The target is ferritin from Murinae, the Old World rats and mice.

Target sequence: MGPKRRKPIPEEALAFIHRVACMQMNLSDAYMFLACLYSDDTTMTSFGAYSQDKASMKWSCAKNILAYITERGNKVCIPEIQRPEIDTHSCLQCAMAILNMENELTEILHDLQDVALTVKDNTTITFTKELIYSQRRNEDRLAWEIVELKRKEELAQKENDKNKRRLKGTRKKPRR

Starting binder: MEKPPTRKQRRIFVMIVERVIDLFELQLEDASKESIVELAMSYADKYGFSPKQKKQFLKFIRKFLKQ

Modelled complex:
Amino acid sequence: MGPKRRKPIPEEALAFIHRVACMQMNLSDAYMFLACLYSDDTTMTSFGAYSQDKASMKWSCAKNILAYITERGNKVCIPEIQRPEIDTHSCLQCAMAILNMENELTEILHDLQDVALTVKDNTTITFTKELIYSQRRNEDRLAWEIVELKRKEELAQKENDKNKRRLKGTRKKPRR
Amino acid sequence: MEKPPTRKQRRIFVMIVERVIDLFELQLEDASKESIVELAMSYADKYGFSPKQKKQFLKFIRKFLKQ
């Protein structure tokens, strides 16, 4: 340790690392908004729990990225967190908007990888590989959640179509 | 009189307060209890808390910070 020269992250790579941290914070905020939106929804309980978990994981990831910057001796710049515009008409539309944000993060991560290779910052190359691996799993899990949301919306639509063909007041199935 | 927050709601409350504390810590700013409450309540607004949820959250923040 000691008071010696630490090789800071080159500025070109540092800029992308800050963008990655910013996107993780923005994603955390988006998942938090979604978790709050569906907190009382008894039909979407698993998606609500998933959103809470992801909000927490994304925030922790952002903190780890900022800690990495500090450990390299660079200054941390905290970006303004921007709440995404999320369509509240359906859970599926919200999830797809978040998937677009996740896809954007994946692109930024690949750009960071390219810059880290160009500037030959081996520690950032290793750090970025770990983020890319985790991001692929994030996208895979969200894609699975979207498939389940589509299935649930299709089933709900079929039940509505059946109920429209029956007279009001003949019978209503209780919701579980 | 009022129903207590659910386990899911309390987890959300903790997540917001810890997020706010993290932000002050990352900016190397001394955080007063008042500034933490102010920022946490702004997040509650952004997330669409009802007036009832805001009252529950404010009570939660005050209790959480007295430790």

Every structure and binding outcome here is a computed prediction, not a measurement.

How does binding change with asparagine in place of the binder's Thr6 and alanine in place of Lys46? Thr6 has no steady contact, while Lys46 makes a backbone hydrogen bond to ferritin's Arg83.

The pair is predicted to boost binding and becomes the parent sequence. Asn6 grazes ferritin's Asp40, and Ala46 nestles against Ile81 and Arg83. Removing a positive charge beside that arginine may help, though the credit is shared.

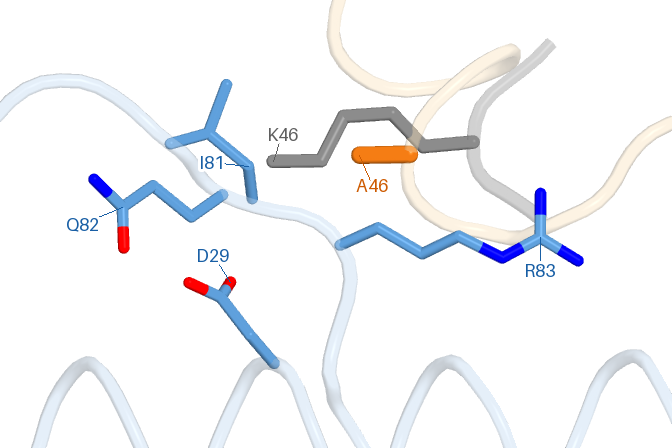
Alanine in place of Lys46 near ferritin's Ile81 and Arg83, with the old side chain gray, the new one orange and target residues blue. Each close-up shows one of several predicted models, with close polar atoms joined by dashes; only those that persist from model to model count as bonds in the text.

Is it favourable to put lysine in place of Ile12 and glutamine in place of Met15? In the binder's first helix, Ile12 touches ferritin's Cys36, and Met15 lies against Met32, Gln52 and Ser56.

No, the prediction is unfavourable. Lys12 reaches the target's Met32, Cys36 and Gln52, and Gln15 hydrogen-bonds to Gln52. Burying a charge beside greasy Met32 and Cys36 may cost more than these contacts repay.

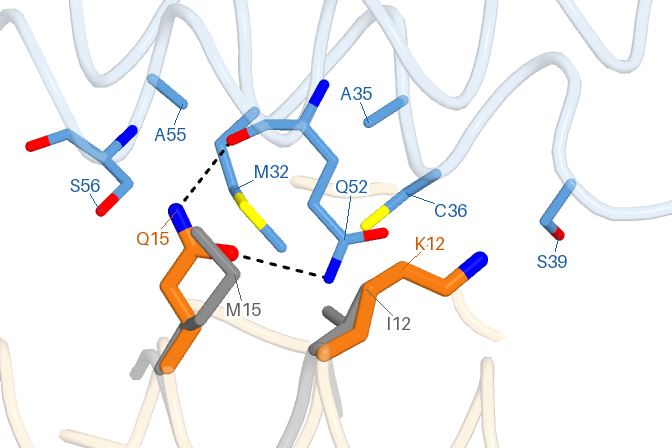
Lysine and glutamine in place of Ile12 and Met15, near ferritin's Met32, Cys36 and Gln52.

Does the binder's grip weaken or strengthen with methionine in place of Ala46 and tyrosine in place of Gly48? Ala46 meets ferritin's Ile81 and Arg83, which loop residue Gly48 only skims, along with Phe33.

The modelled grip weakens. Tyr48 leans on the target's Phe33 and hydrogen-bonds to Arg83, but Met46 loses Ile81, and the binder's Phe49 leaves Cys36. The added bulk may shift the loop.

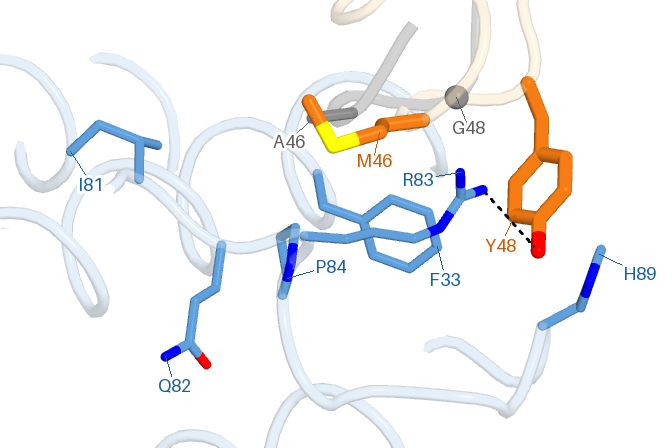
Methionine and tyrosine in place of Ala46 and Gly48, near ferritin's Phe33, Ile81 and Arg83.

What happens with glutamine in place of Arg11 and proline in place of Leu23? In this parent sequence, Arg11 just brushes ferritin's Gln52, while Leu23 rests on Trp59 and Ile78.

Predicted binding stays much as it is, so neither mutation is kept. Gln11 hydrogen-bonds to the target's Gln52, while Pro23 scarcely reaches leucine's partners. Gain and loss may cancel, although proline usually disrupts a helix.

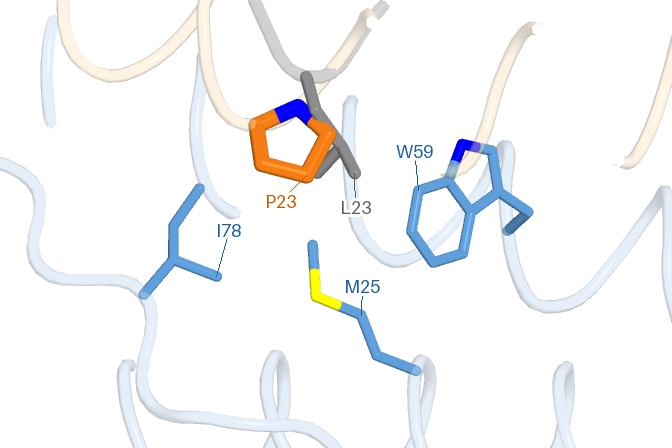
Proline in place of Leu23, near ferritin's Trp59 and Ile78.

Is lysine in place of Arg19, with isoleucine in place of Ala46, a favourable change? Arg19 hydrogen-bonds to ferritin's Ser28 and the Ala55 backbone, pairs with Asp29 and lies on Trp59. Ala46 touches Ile81 and Arg83.

It is computed to be neutral, and the parent sequence stands. Lys19 keeps every partner except Ala55, and Ile46 keeps both of alanine's. The binder's Asp45 gains a salt bridge to ferritin's Arg83, without evident benefit.

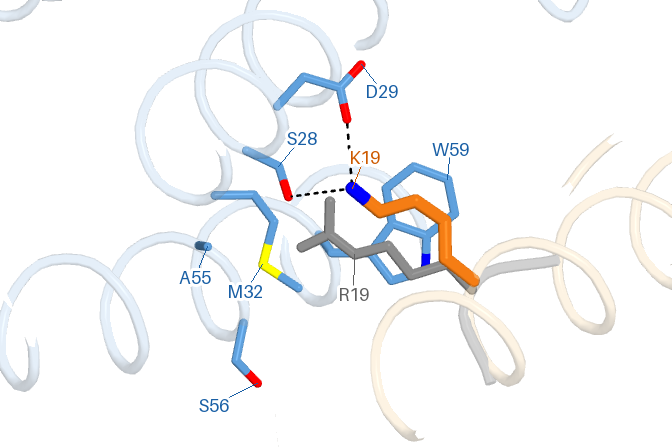
Lysine in place of Arg19, near ferritin's Ser28, Asp29 and Trp59.

Does glutamine in place of Lys8, again with lysine in place of Arg19, loosen or tighten the grip? Lys8 touches ferritin's Ser39 and hydrogen-bonds to its backbone. Arg19 engages Ser28, Asp29, Ala55 and Trp59.

The predicted grip tightens, and both mutations join the parent sequence. Gln8 stays against the target's Ser39 and makes a backbone hydrogen bond to Gln52, while Lys19 again gives up only Ala55. The binder's Asn6 and Gln9 gain hydrogen bonds to Ser39, and Ile12 reaches Met32. The previous step hints that Gln8 matters more, perhaps by reseating the start of the helix, but it is never tested alone.

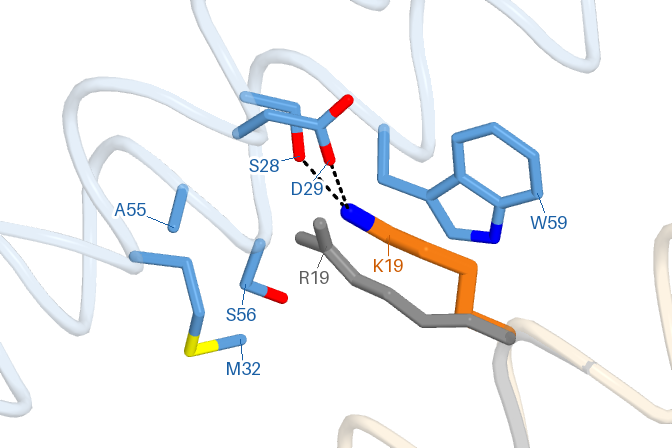
Lysine in place of Arg19, beside ferritin's Ser28, Asp29, Ala55 and Trp59.

How does binding respond to glutamate in place of Arg11 and tyrosine in place of Leu26? Arg11 now hydrogen-bonds to ferritin's Gln52 and forms a salt bridge with Asp53. Leu26 touches Leu66.

Binding is expected to erode. Tyr26 spreads across the target's Lys63, Leu66 and Ile78. Glu11 still bonds to Gln52 but loses the salt bridge, and its negative charge probably repels Asp53.

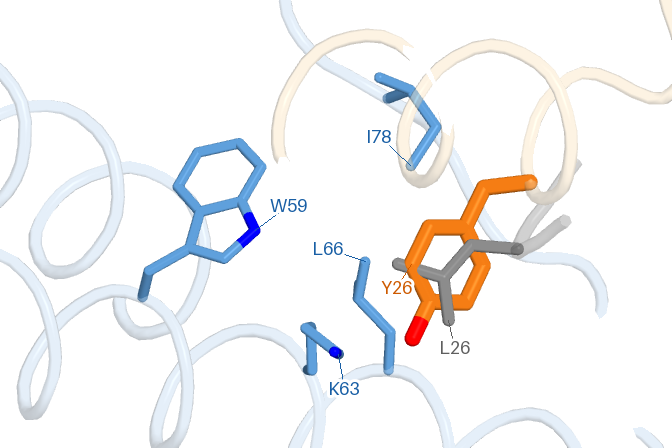
Tyrosine in place of Leu26, near ferritin's Lys63, Leu66 and Ile78.

Is tyrosine in place of Leu26 favourable alongside isoleucine in place of Leu23? The binder's Leu26 meets ferritin's Leu66, and Leu23 meets Trp59 and Ile78.

The prediction is neither favourable nor harmful. Ile23 keeps both contacts, while Tyr26 touches the target's Lys63 and Leu66 and hydrogen-bonds to the Lys63 backbone. Tyrosine seems tolerated, which points toward Glu11 as the earlier problem.

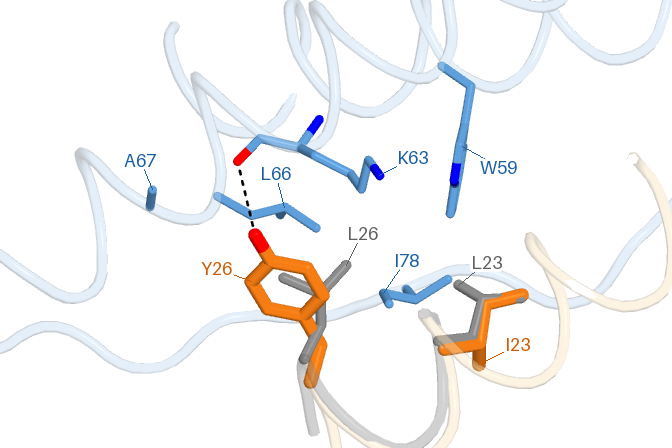
Tyrosine and isoleucine in place of Leu26 and Leu23, near ferritin's Trp59, Lys63, Leu66 and Ile78.

What becomes of the grip with leucine in place of Asp22 and glutamine in place of Gly48? Asp22 hydrogen-bonds to ferritin's Trp59 and forms a salt bridge with Lys63. Gly48 skims Phe33 and Arg83.

The modelled grip weakens sharply. Leu22 still touches both partners but can make neither polar bond, and Gln48 settles on the target's Phe33. The binder's Met15, Leu23 and Gln27 also shed contacts. Losing the aspartate is a plausible cause, though replacing a flexible loop glycine could contribute.

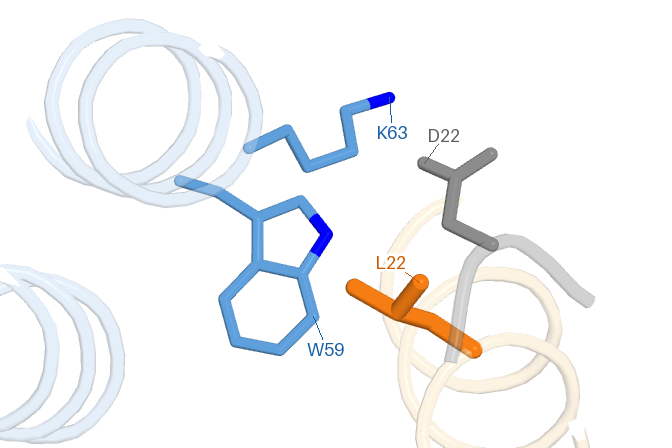
Leucine in place of Asp22, near ferritin's Trp59 and Lys63.

How do arginine in place of Gln27 and leucine in place of Tyr43 change binding? Gln27 lies against ferritin's Ile78, and Tyr43, in the binder's second helix, against Ile81.

They leave predicted binding about level. Both contacts survive, and Arg27 adds a hydrogen bond to the target's Pro79 backbone. Gains and losses elsewhere may balance out.

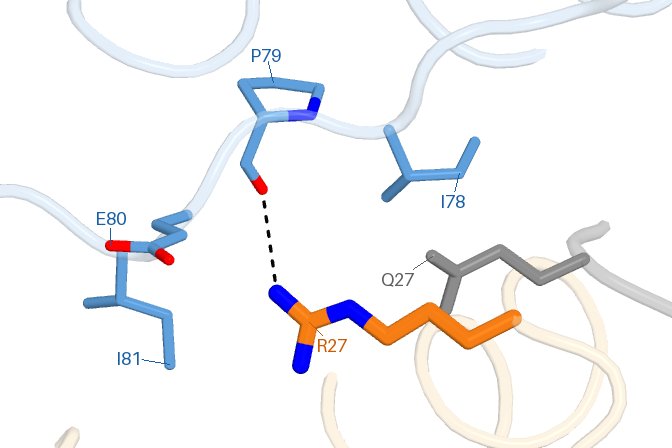
Arginine in place of Gln27, near ferritin's Ile78 and Pro79.

Would methionine in place of both Leu26 and Gln27 be favourable? These binder residues touch ferritin's Leu66 and Ile78, respectively.

No, it is computed to be unfavourable. Met26 reaches the target's Met25, Lys63, Leu66 and Ile78, and Met27 keeps Ile78. The binder's Ala46 loses Ile81, but the previous step tolerated that, so the contacts offer no clear explanation.

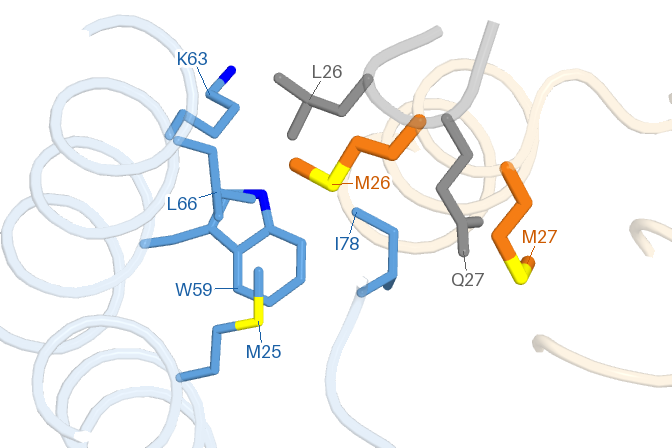
Methionines in place of Leu26 and Gln27, near ferritin's Met25, Leu66 and Ile78.

Is the grip stronger or weaker with lysine in place of Arg11 and asparagine in place of Ser42? Arg11 bonds to ferritin's Gln52 and Asp53, while Ser42 grazes Ile81.

Neither, as the predicted grip is essentially unchanged. Lys11 only brushes the target's Gln52, and Asn42 finds no steady partner. The salt bridge to Asp53 appears dispensable.

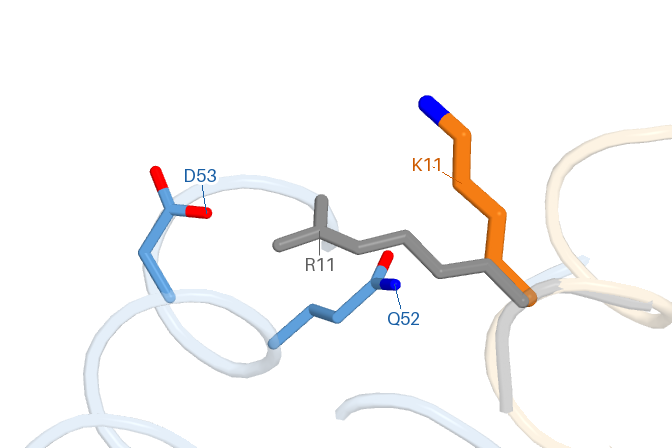
Lysine in place of Arg11, near ferritin's Gln52 and Asp53.

What follows from restoring arginine in place of Lys19, with histidine in place of Phe49? Lys19 engages ferritin's Ser28, Asp29 and Trp59, and Phe49 covers Cys36.

Modelled binding erodes. Both newcomers keep those partners, but the binder's Gln9, Gln27 and Tyr43 lose contacts while others form. Arginine and lysine looked similar earlier, so the more polar histidine may be the poorer fit.

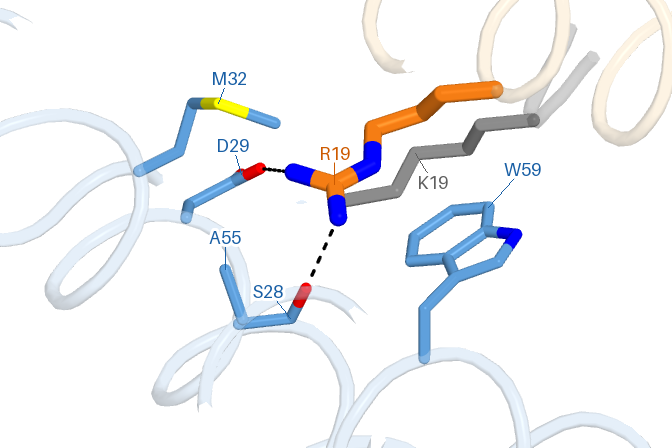
Arginine in place of Lys19, near ferritin's Ser28, Asp29 and Trp59.

Is glutamine in place of Met15 favourable when paired with arginine in place of Ser42? Met15 touches ferritin's Met32, Gln52 and Ser56, while Ser42 hardly reaches Ile81.

The pair is predicted to be neutral. Gln15 retains the target's Met32 and trades Ser56 for hydrogen bonds to Gln52, and Arg42 makes no lasting contact. This suggests that Lys12 was the main liability in the second step.

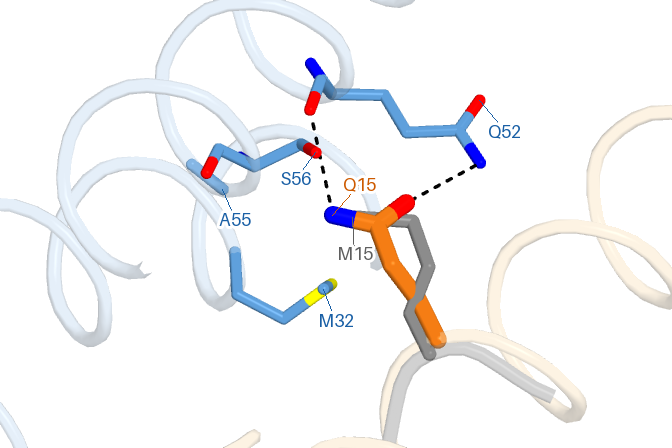
Glutamine in place of Met15, near ferritin's Met32, Gln52 and Ser56.

How does the grip fare with lysine in place of Tyr47 and alanine in place of Gly48? Tyr47 hydrogen-bonds to ferritin's Asp29 and lies across Met32, Cys36 and Ile81. Gly48 skims Phe33 and Arg83.

It is expected to weaken greatly. Lys47 forms a salt bridge with the target's Asp29 and keeps Met32, but abandons Cys36 and Ile81. Ala48 has no steady contact. A charge pair probably cannot replace the ring's broad coverage, though losing glycine may also hurt.

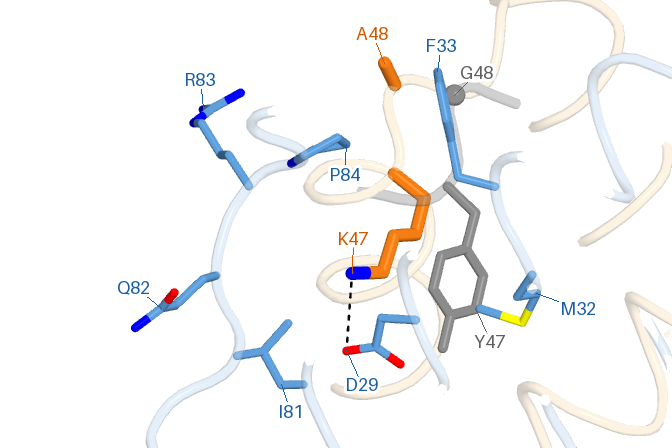
Lysine and alanine in place of Tyr47 and Gly48, near ferritin's Asp29, Met32 and Ile81.

How does binding change with valine in place of Met15 and phenylalanine in place of Tyr47? Met15 spans ferritin's Met32, Gln52 and Ser56, while Tyr47 bonds to Asp29 and covers Met32, Cys36 and Ile81.

Predicted binding erodes steeply. Val15 reaches only the target's Met32. Phe47 gains Phe33 but loses Ile81 and, lacking a hydroxyl, the hydrogen bond to Asp29. Either the shorter side chain or the missing hydroxyl could be responsible.

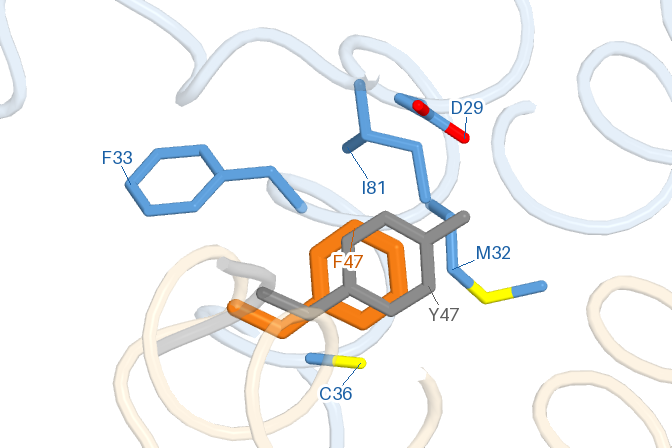
Phenylalanine in place of Tyr47, near ferritin's Asp29, Met32, Phe33 and Cys36.

The best design overall comes from the sixth step and carries Asn6, Gln8, Lys19 and Ala46. It is predicted to bind better than the starting sequence, with a confidently modelled interface.

Final binder: MEKPPNRQQRRIFVMIVEKVIDLFELQLEDASKESIVELAMSYADAYGFSPKQKKQFLKFIRKFLKQ

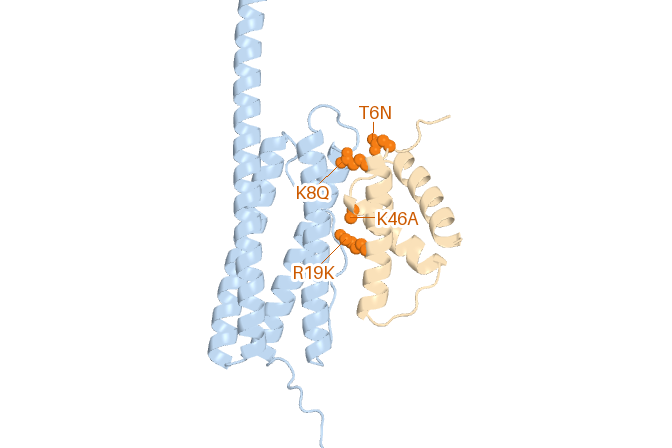
The final complex, with ferritin pale blue, the binder pale orange and side chains that differ from the start as orange spheres.

Because the mutations come in pairs, lessons about single positions remain inferences. Over ferritin's Met32 and Cys36, the predictions favor a binder with hydrophobic Ile12 and Phe49, a long side chain such as methionine or glutamine at 15, and Tyr47, whose hydroxyl reaches Asp29. Around the target's Trp59, they favor a positive residue at 19 to pair with Asp29, and Asp22 to pair with Lys63. Neutral polar residues at 6, 8 and 9 suit ferritin's Ser39, and alanine at 46 suffices beside Ile81 and Arg83.

Binder positions 23 and 42 look tolerant, while 26 and 27 give mixed results. The predictions argue against a negative charge at 11, a charge at 12, valine at 15, histidine at 49, and replacing Asp22, Tyr47 or Gly48.